# Substitutions in a minibinder against an ABC transporter domain-containing protein

The target was an ABC transporter domain-containing protein from Gammaproteobacteria.

Target sequence: MSALIIQNLHVEYPDKLLFGDVNLKVEDDEIVAVRTQVLDGGTSLLRAIGGYLNGVEGQVFLDDLDLLVDGHATTKHRIGYVYETDGLVSLYNVLHNIGLPLQFHTDLSQEEIWTRVREIGGRLQLEDQIYGLQPFELNDVQTRMVTLARALITRPRLLLVDELEGGMSEEFLAATMETLRAFQREEPMPIIMTTASDVVLEAADRTFSIENCDLLPFELTA

Starting minibinder sequence: MSSKEKSFLEYISEAAKRFRETMEELEKAIESGELNDEVIERLKRKLMVVVYIVYLAFRVIRGSQ

The predicted pose of the binder on its target:
């Protein structure tokens, strides 16, 4: 039984069809990568799956709960979502930003939250000196990794990642993919990533592309 | 009501509830003369969560704009 089931996903606006009929099942031990080019709608696909887009028809089941119908806040915190415009809270430093989901959703002490923040940050290769920085003081790679840490700290049931690779060396990106795999092995969760990077595509279990408003299998080796 | 509108209302309701509770705690601390650095820092952390919840609410709505 698949952990994530996308059935007949349809998204159409008055002057544009985004997705005609998308169907996909993702197991909780799988990483699925969607190869994207400029203006392919990859961000919109992830938003539709996560329940953050209007006008979406069809069904998206996460463990038998239809994400397109359920608006409960506690369900949303089970979804880790990382994308370029999902900014950090600019008023708070890195340490606080990463810990905010735990402060919201748990009764953990502040010291326990900080311990978990440093633990996950260490696994994502965040250096100690950045925890006191404000978001505007971070470079692009640091910002993406801090956002990823915030998304992962609750050990979500579903992880949606929009173009992680920006600014990262291929070696660093590959190491990050190994880290995501380790998190997935510890607590199974389906992962869907949009990407233009061969590193991400090669690390995924299955790869797709968006063609003619549809999600089609994509082959790395031709 | 759509899933996204339900999410927004859930977040706003939770934020409002937590904000009211935090302000009540602050008022009691002032009235009792117990507003010290530890209480101030705890209240600040509670307000940080309120701001985060509002951020989540607007993230949900922004996807439609």
């Amino acid at each position: 039984m698949s952990a994530l089931i996308i059935q007949n996903l349809h998204v159409e606006y008055p002057d544009k069809l985004l997705f005609g009929d998308v169907n996909l099942k993702v197991e909780d031990d799988e990483i699925v990568a969607v190869r994207t080019q400029v203006l392919d709608g990859g961000t919109s696909l992830l938003r539709a799956i996560g329940g953050y887009l209007n006008g979406v028809e069809g069904q998206v089941f996460l463990d038998d709960l239809d994400l397109l119908v359920d608006g409960h806040a506690t369900t949303k915190h089970r979804i880790g979502y990382v994308y370029e415009t999902d900014g950090l809270v600019s008023l708070y430093n890195v340490l606080h930003n990463i810990g905010l989901p735990l402060q919201f959703h748990t009764d953990l002490s502040q010291e326990e939250i900080w311990t978990r923040v440093r633990e996950i940050g260490g696994r994502l290769q965040l250096e100690d000196q950045i925890y006191g920085l404000q978001p505007f003081e971070l470079n692009d790679v640091q910002t993406r990794m801090v956002t990823l840490a915030r998304a992962l700290i609750t050990r979500p049931r579903l992880l949606l990642v929009d173009e992680l690779e920006g600014g990262m060396s291929e070696e660093f990106l590959a190491a990050t993919m190994e880290t995501l795999r380790a998190f997935q092995r510890e607590e199974p969760m389906p992962i869907i990533m949009t990407t233009a990077s061969d590193v991400v595509l090669e690390a995924a279990d299955r790869t797709f592309s968006i063609e003619n408003c549809d999600l089609l299998p994509f082959e790395l080796t031709a | 009501m759509s899933s996204k509108e339900k999410s927004f209302l859930e977040y706003i309701s939770e934020a409002a509830k937590r904000f009211r509770e935090t302000m009540e705690e602050l008022e009691k601390a002032i009235e009792s003369g117990e507003l010290n650095d530890e209480v101030i820092e705890r209240l600040k952390r509670k307000l940080m969560v309120v701001v985060y919840i509002v951020y989540l609410a607007f993230r949900v709505i922004r996807g439609s704009q």

All structures and binding effects described here were predicted by computation, and none was measured in the laboratory.

## Mutant 1: R59F

R59F, in the binder's second helix, was predicted to be deleterious. It exchanged a positive charge for an aromatic ring. Neither the starting design nor the mutant could be placed reliably on the target, so no contacts explained the difference. The starting design remained the parent sequence.

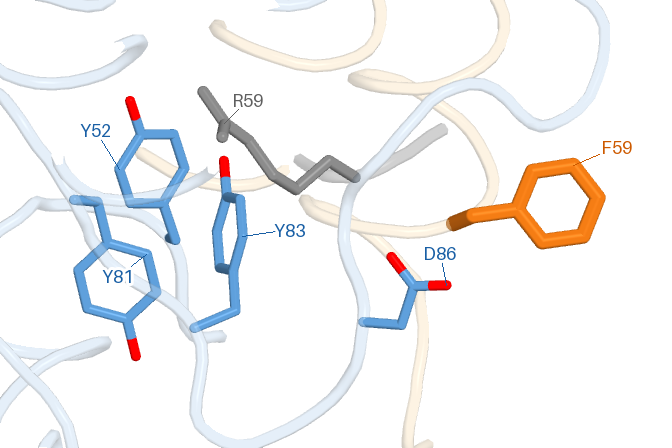
R59F near target Tyr52, Tyr81, Tyr83 and Asp86, with the old side chain in gray, the new one in orange and target residues in blue. Throughout, dashed lines are the polar contacts of just the one model drawn; the text goes by what most predictions agree on, which may be fewer bonds.

## Mutant 2: S7L

S7L, in the first helix, was expected to enhance affinity. The binder now took up a well-defined position, with Leu7 resting against target His72, Ala73 and Lys76. Leucine offers a larger nonpolar surface than serine, which probably helped anchor this helix. The mutant became the parent sequence.

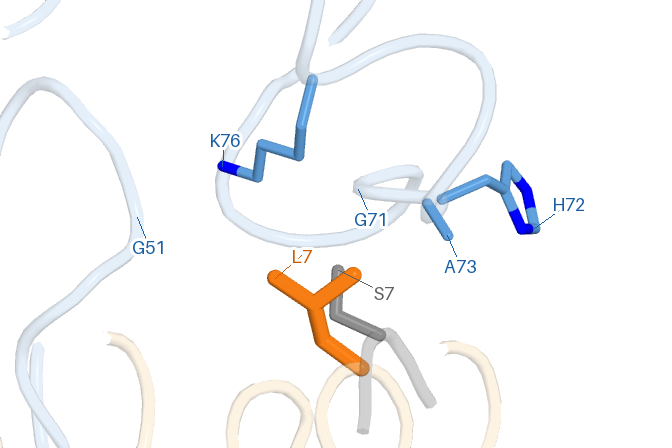
S7L with target Gly51, Gly71, His72, Ala73 and Lys76.

## Mutant 3: R18E and L56V

Together, R18E in the first helix and L56V in the second were predicted to be strongly deleterious. In the parent, both binder residues lay against target Phe104, and Arg18 also hydrogen-bonded to its backbone. Glutamate cannot donate such a bond, and valine has less reach than leucine. Either change could have cost the mutant its defined binding mode, and neither was kept.

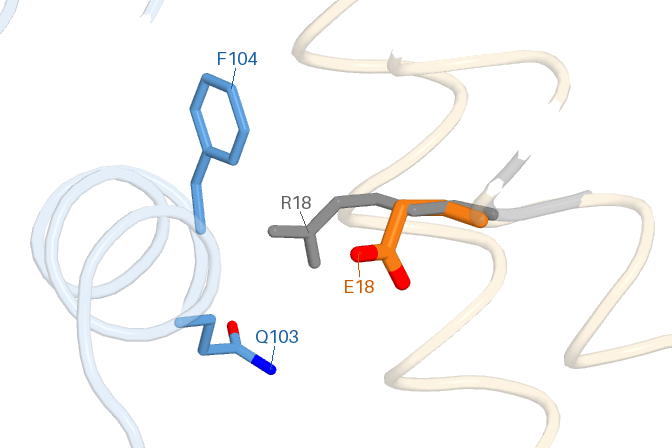
R18E with target Gln103 and Phe104, the mutant superimposed on the parent's pose.

## Mutant 4: L7M and V60L

The pairing of L7M and V60L was expected to reduce affinity. Binder Leu7 had met target His72, Ala73 and Lys76, while Val60, in the second helix, had touched target Tyr52. The mutant's placement was uncertain. Both substitutions preserved nonpolar character, so shape may have mattered at one site or both. The parent sequence was retained.

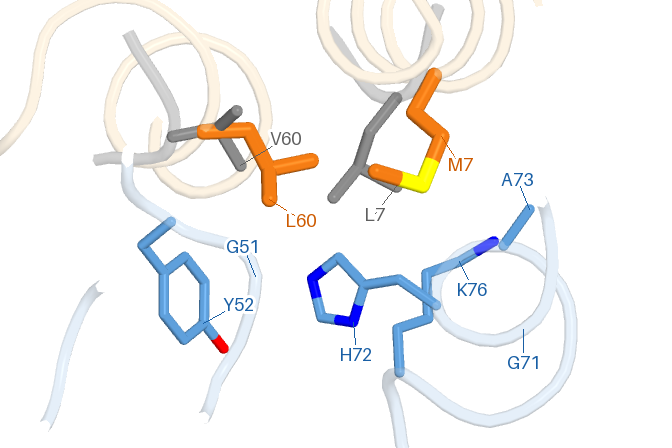
L7M and V60L with target Gly51, Tyr52, Gly71, His72, Ala73 and Lys76.

## Mutant 5: V49A

A large reduction in affinity was expected from V49A. Val49, in the binder's second helix, had sat against target Gln103 and Phe104, whereas the alanine mutant found no dependable orientation. Trimming the side chain to a methyl group probably left this patch poorly filled. Valine stayed.

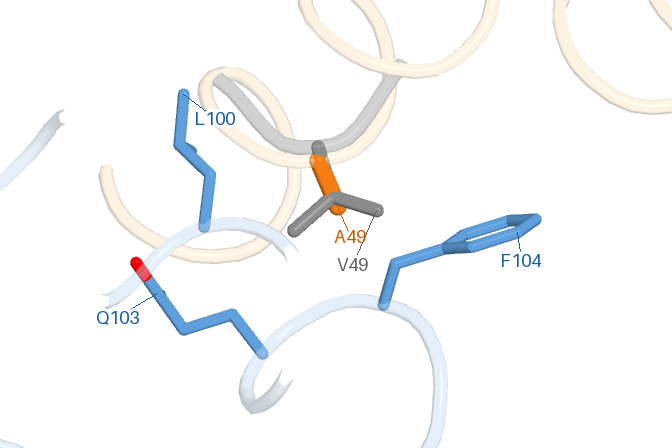
V49A with target Leu100, Gln103 and Phe104.

## Mutant 6: R18I and S64L

R18I combined with S64L was predicted to be highly deleterious. Binder Ser64, at the end of the second helix, had only grazed target Tyr13, Tyr52 and Leu53. Isoleucine at position 18 was nonpolar but could not reproduce arginine's hydrogen bond to the backbone of target Phe104. That loss was a plausible cause of the poorly defined complex, although the bulkier Leu64 could have contributed. Both were discarded.

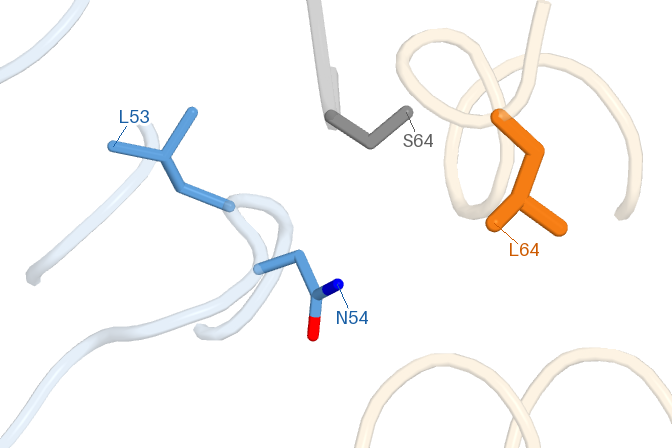
S64L with target Leu53 and Asn54, the mutant superimposed on the parent's pose.

## Mutant 7: S3A and E10K

The first-helix substitutions S3A and E10K were expected to reduce affinity sharply. Binder Ser3 had merely brushed target Leu68, but Glu10 had lain against target His72 and hydrogen-bonded to both it and the Ala73 backbone. No reliable complex emerged for the mutant. Replacing a negative hydrogen-bond acceptor with a positive donor seemed the likelier cause, though it was not tested alone. The parent was unchanged.

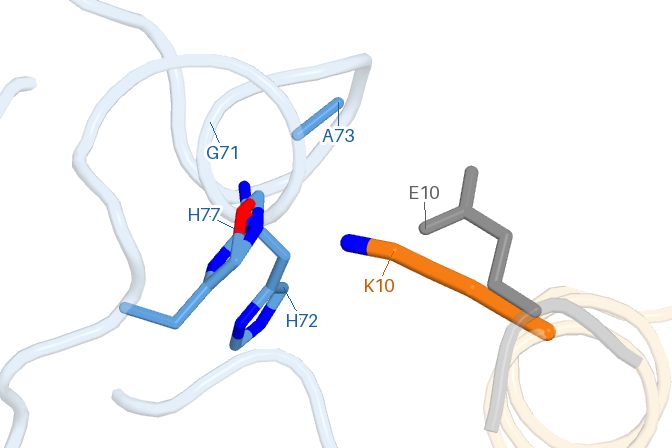
E10K with target Gly71, His72, Ala73 and His77.

## Mutant 8: R18Q

On its own, R18Q was predicted to be strongly deleterious. Binder Arg18 had both covered target Phe104 and bonded to its backbone, and with glutamine the model no longer settled on a binding mode. Glutamine can donate hydrogen bonds, but it is shorter and uncharged, so arginine's reach or its guanidinium group appeared important. Arg18 was retained.

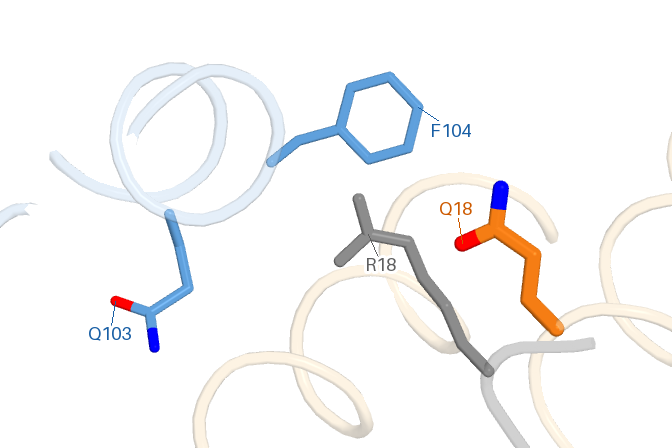
R18Q with target Gln103 and Phe104.

## Mutant 9: E10D and R18L

For E10D with R18L, affinity was expected to fall steeply. The mutant could not be positioned with confidence. Aspartate shortened the acidic side chain that had reached target His72 and Ala73, while leucine removed the hydrogen-bond donor facing target Phe104. Given the R18Q result, losing arginine could have been enough, so little could be concluded about Asp10. The pair was dropped.

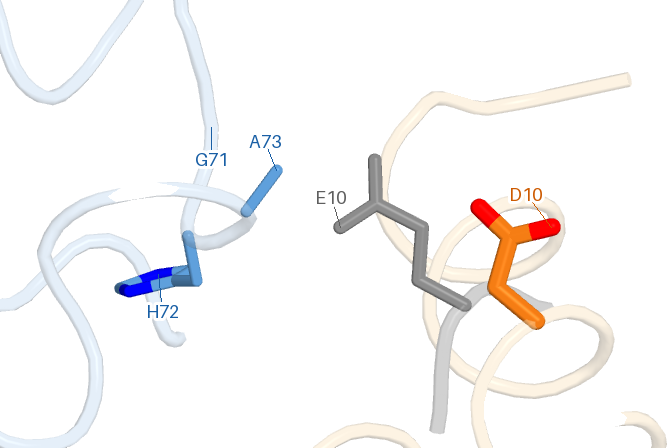
E10D with target Gly71, His72 and Ala73.

## Mutant 10: M48V

M48V, in the second helix, was predicted to be highly deleterious. Binder Met48 had extended across target Tyr92 and His96, but the valine mutant had no clear placement. A long, flexible methionine can mold itself to aromatic rings that a short, branched valine may fail to reach. Valine also favors helices less. Methionine was kept.

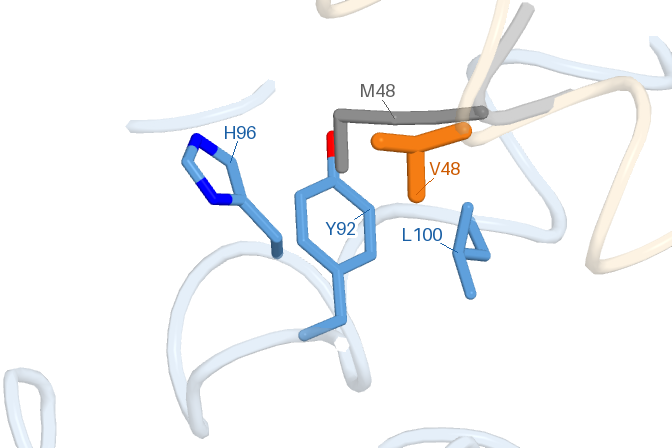
M48V with target Tyr92, His96 and Leu100.

## Mutant 11: Y55H

The prediction for Y55H, also in the second helix, was neutral. Like tyrosine, histidine touched target Val89 and hydrogen-bonded to the Gly87 backbone, but it lacked tyrosine's bonds to target Asp86 and Arg150. Elsewhere, binder Ser2 lost its bond to target Asn54, and binder Glu10 no longer lay against target His72. These losses apparently mattered little. The parent kept Tyr55.

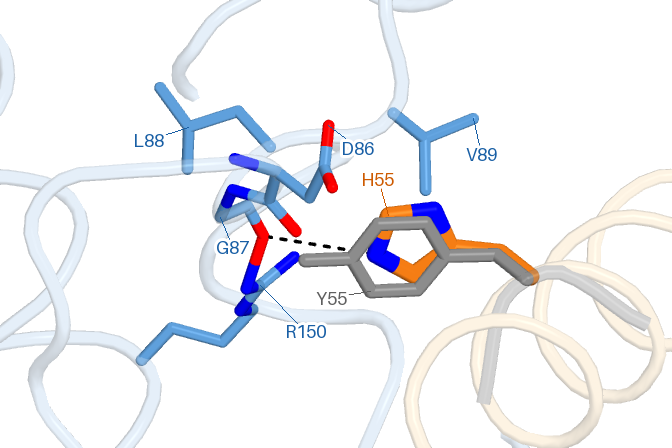
Y55H with target Asp86, Gly87, Leu88, Val89 and Arg150.

## Mutant 12: K4V

K4V, near the start of the first helix, was expected to enhance affinity greatly. Binder Lys4 had contacted only target Asn54. Val4 nestled against both Leu53 and Asn54, and its backbone hydrogen-bonded to Asn54. A compact nonpolar side chain probably suited the leucine better than a flexible, charged one and let the main chain sit against this target loop. This mutant became the parent sequence.

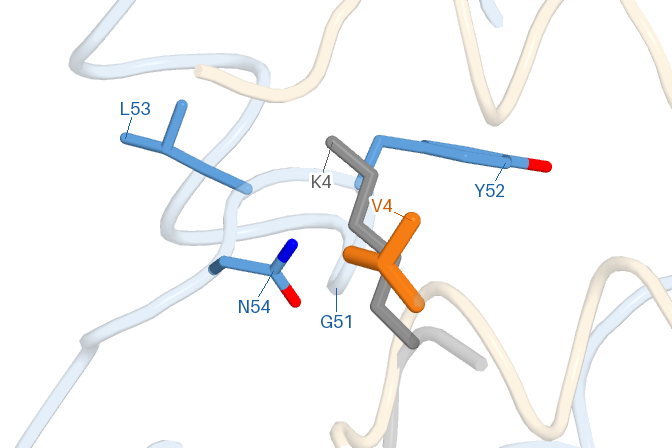
K4V with target Gly51, Tyr52, Leu53 and Asn54.

## Mutant 13: S3R and E10D

S3R together with E10D was predicted to be beneficial. In the current parent, binder Ser3 and Glu10 made only glancing contact with target Asn54 and Ala73, respectively. Arg3 stretched along target Gly51 and Leu68 and hydrogen-bonded to the backbones of target Leu53, Val56 and Leu68, while its own backbone bonded to Asn54. Asp10 bonded to the target's Ala73 backbone, and binder Tyr55 gained contact with target Gly87.

Arginine is well suited to gathering exposed carbonyls, but the credit could not be divided between the substitutions. Aspartate was evidently acceptable here, which further implicated R18L in mutant 9. Both substitutions entered the parent sequence.

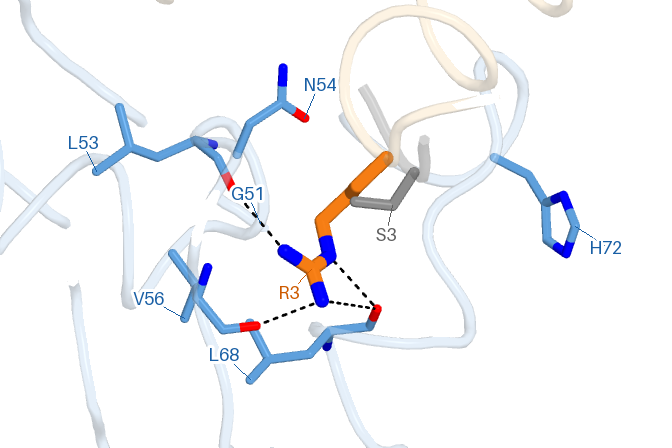
S3R with target Gly51, Leu53, Asn54, Val56, Leu68 and His72.

## Mutant 14: S2T

S2T, just before the first helix, was expected to leave affinity essentially unchanged. Threonine preserved serine's hydrogen bond to target Asn54 and added nonpolar contact with it, while binder Tyr55 gained a bond to target Arg150. The shared hydroxyl group may have been all this position needed. Ser2 remained.

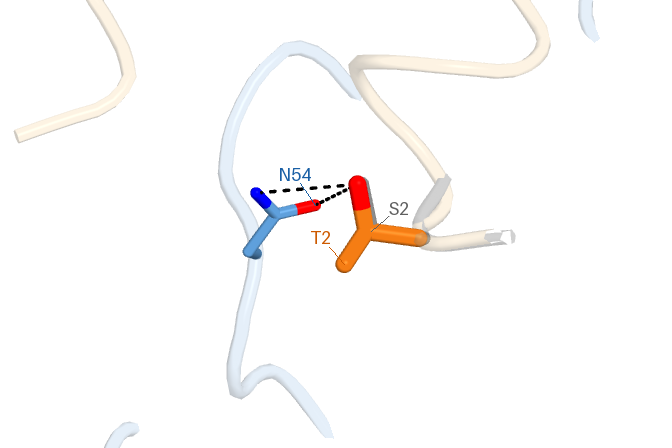
S2T with target Asn54.

## Mutant 15: Y55H and R59F

In combination, Y55H and R59F were predicted to be neutral. Binder His55 kept tyrosine's contacts with target Gly87 and Val89. Binder Arg59 had rested on target Tyr83, near the like charge of target Arg150. Phe59 removed that possible repulsion and met target Arg47, Tyr81 and Tyr83. However, binder Glu14 lost contact with target Thr74, and the backbone of binder Gly63 lost its bond to target Arg47. Gains and losses may have canceled, and the parent was retained.

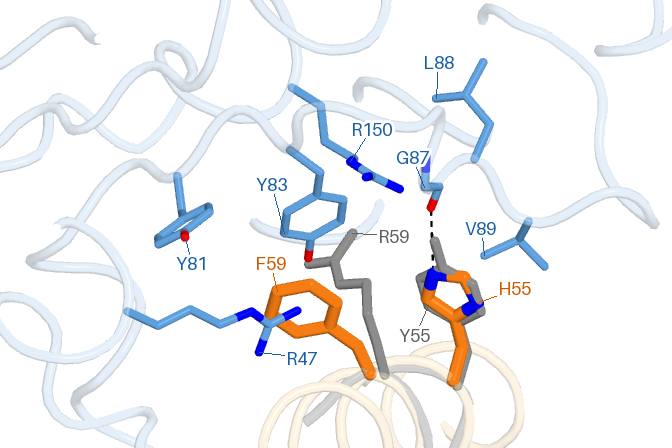
Y55H and R59F with target Arg47, Tyr81, Tyr83, Gly87, Leu88, Val89 and Arg150.

## Mutant 16: Y55H

Made alone in the current parent, Y55H was predicted to be neutral. Histidine kept the hydrogen bond to the target's Gly87 backbone and the contact with Val89, though it fitted less closely against Gly87. This suggested that either polar ring served, and that R59F had added little in mutant 15. The substitution was not adopted.

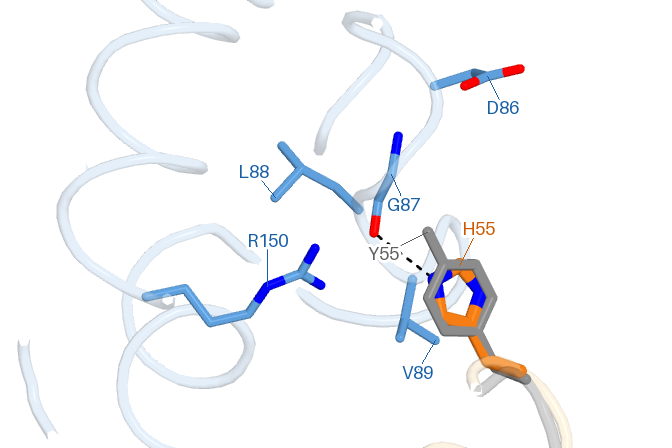
Y55H with target Asp86, Gly87, Leu88, Val89 and Arg150.

## The final design

The best design was mutant 13, carrying S3R, K4V, S7L and E10D. It was expected to have far greater affinity than the starting design, and its interface was modeled with confidence.

Final sequence: MSRVEKLFLDYISEAAKRFRETMEELEKAIESGELNDEVIERLKRKLMVVVYIVYLAFRVIRGSQ

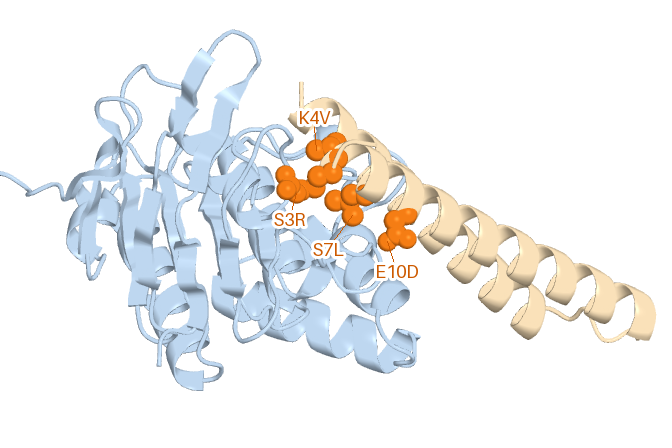
The whole final complex, with the target in pale blue, the binder in pale orange and the side chains that differ from the start as orange spheres.

## What the predictions favored for this target

All the predicted gains came from the binder's first helix. The models favored a compact nonpolar valine at position 4 against target Leu53 and Asn54, and leucine at position 7, finally seated against target Tyr52 and His72. They also favored, as a pair, Arg3 bonding to target backbone groups and Asp10 bonding to the Ala73 backbone.

Target Phe104 was a hub, surrounded by binder Glu14, Arg18, Val49, Tyr52, Ile53 and Leu56. The predictions supported keeping arginine at position 18, the nonpolar bulk of valine at 49 and, beside target Tyr92 and His96, the long methionine at 48. Binder Tyr52 and Ile53 were never varied, so their importance rested on contacts alone.

There was more latitude at position 2, which took serine or threonine, and at 55, which took tyrosine or histidine. Phenylalanine at 59 brought no predicted advantage. The changes most clearly disfavored were replacing Arg18 and shortening Met48 or Val49. Lysine at position 10, L7M, L56V, V60L and S64L also called for caution, although each was seen only alongside another substitution.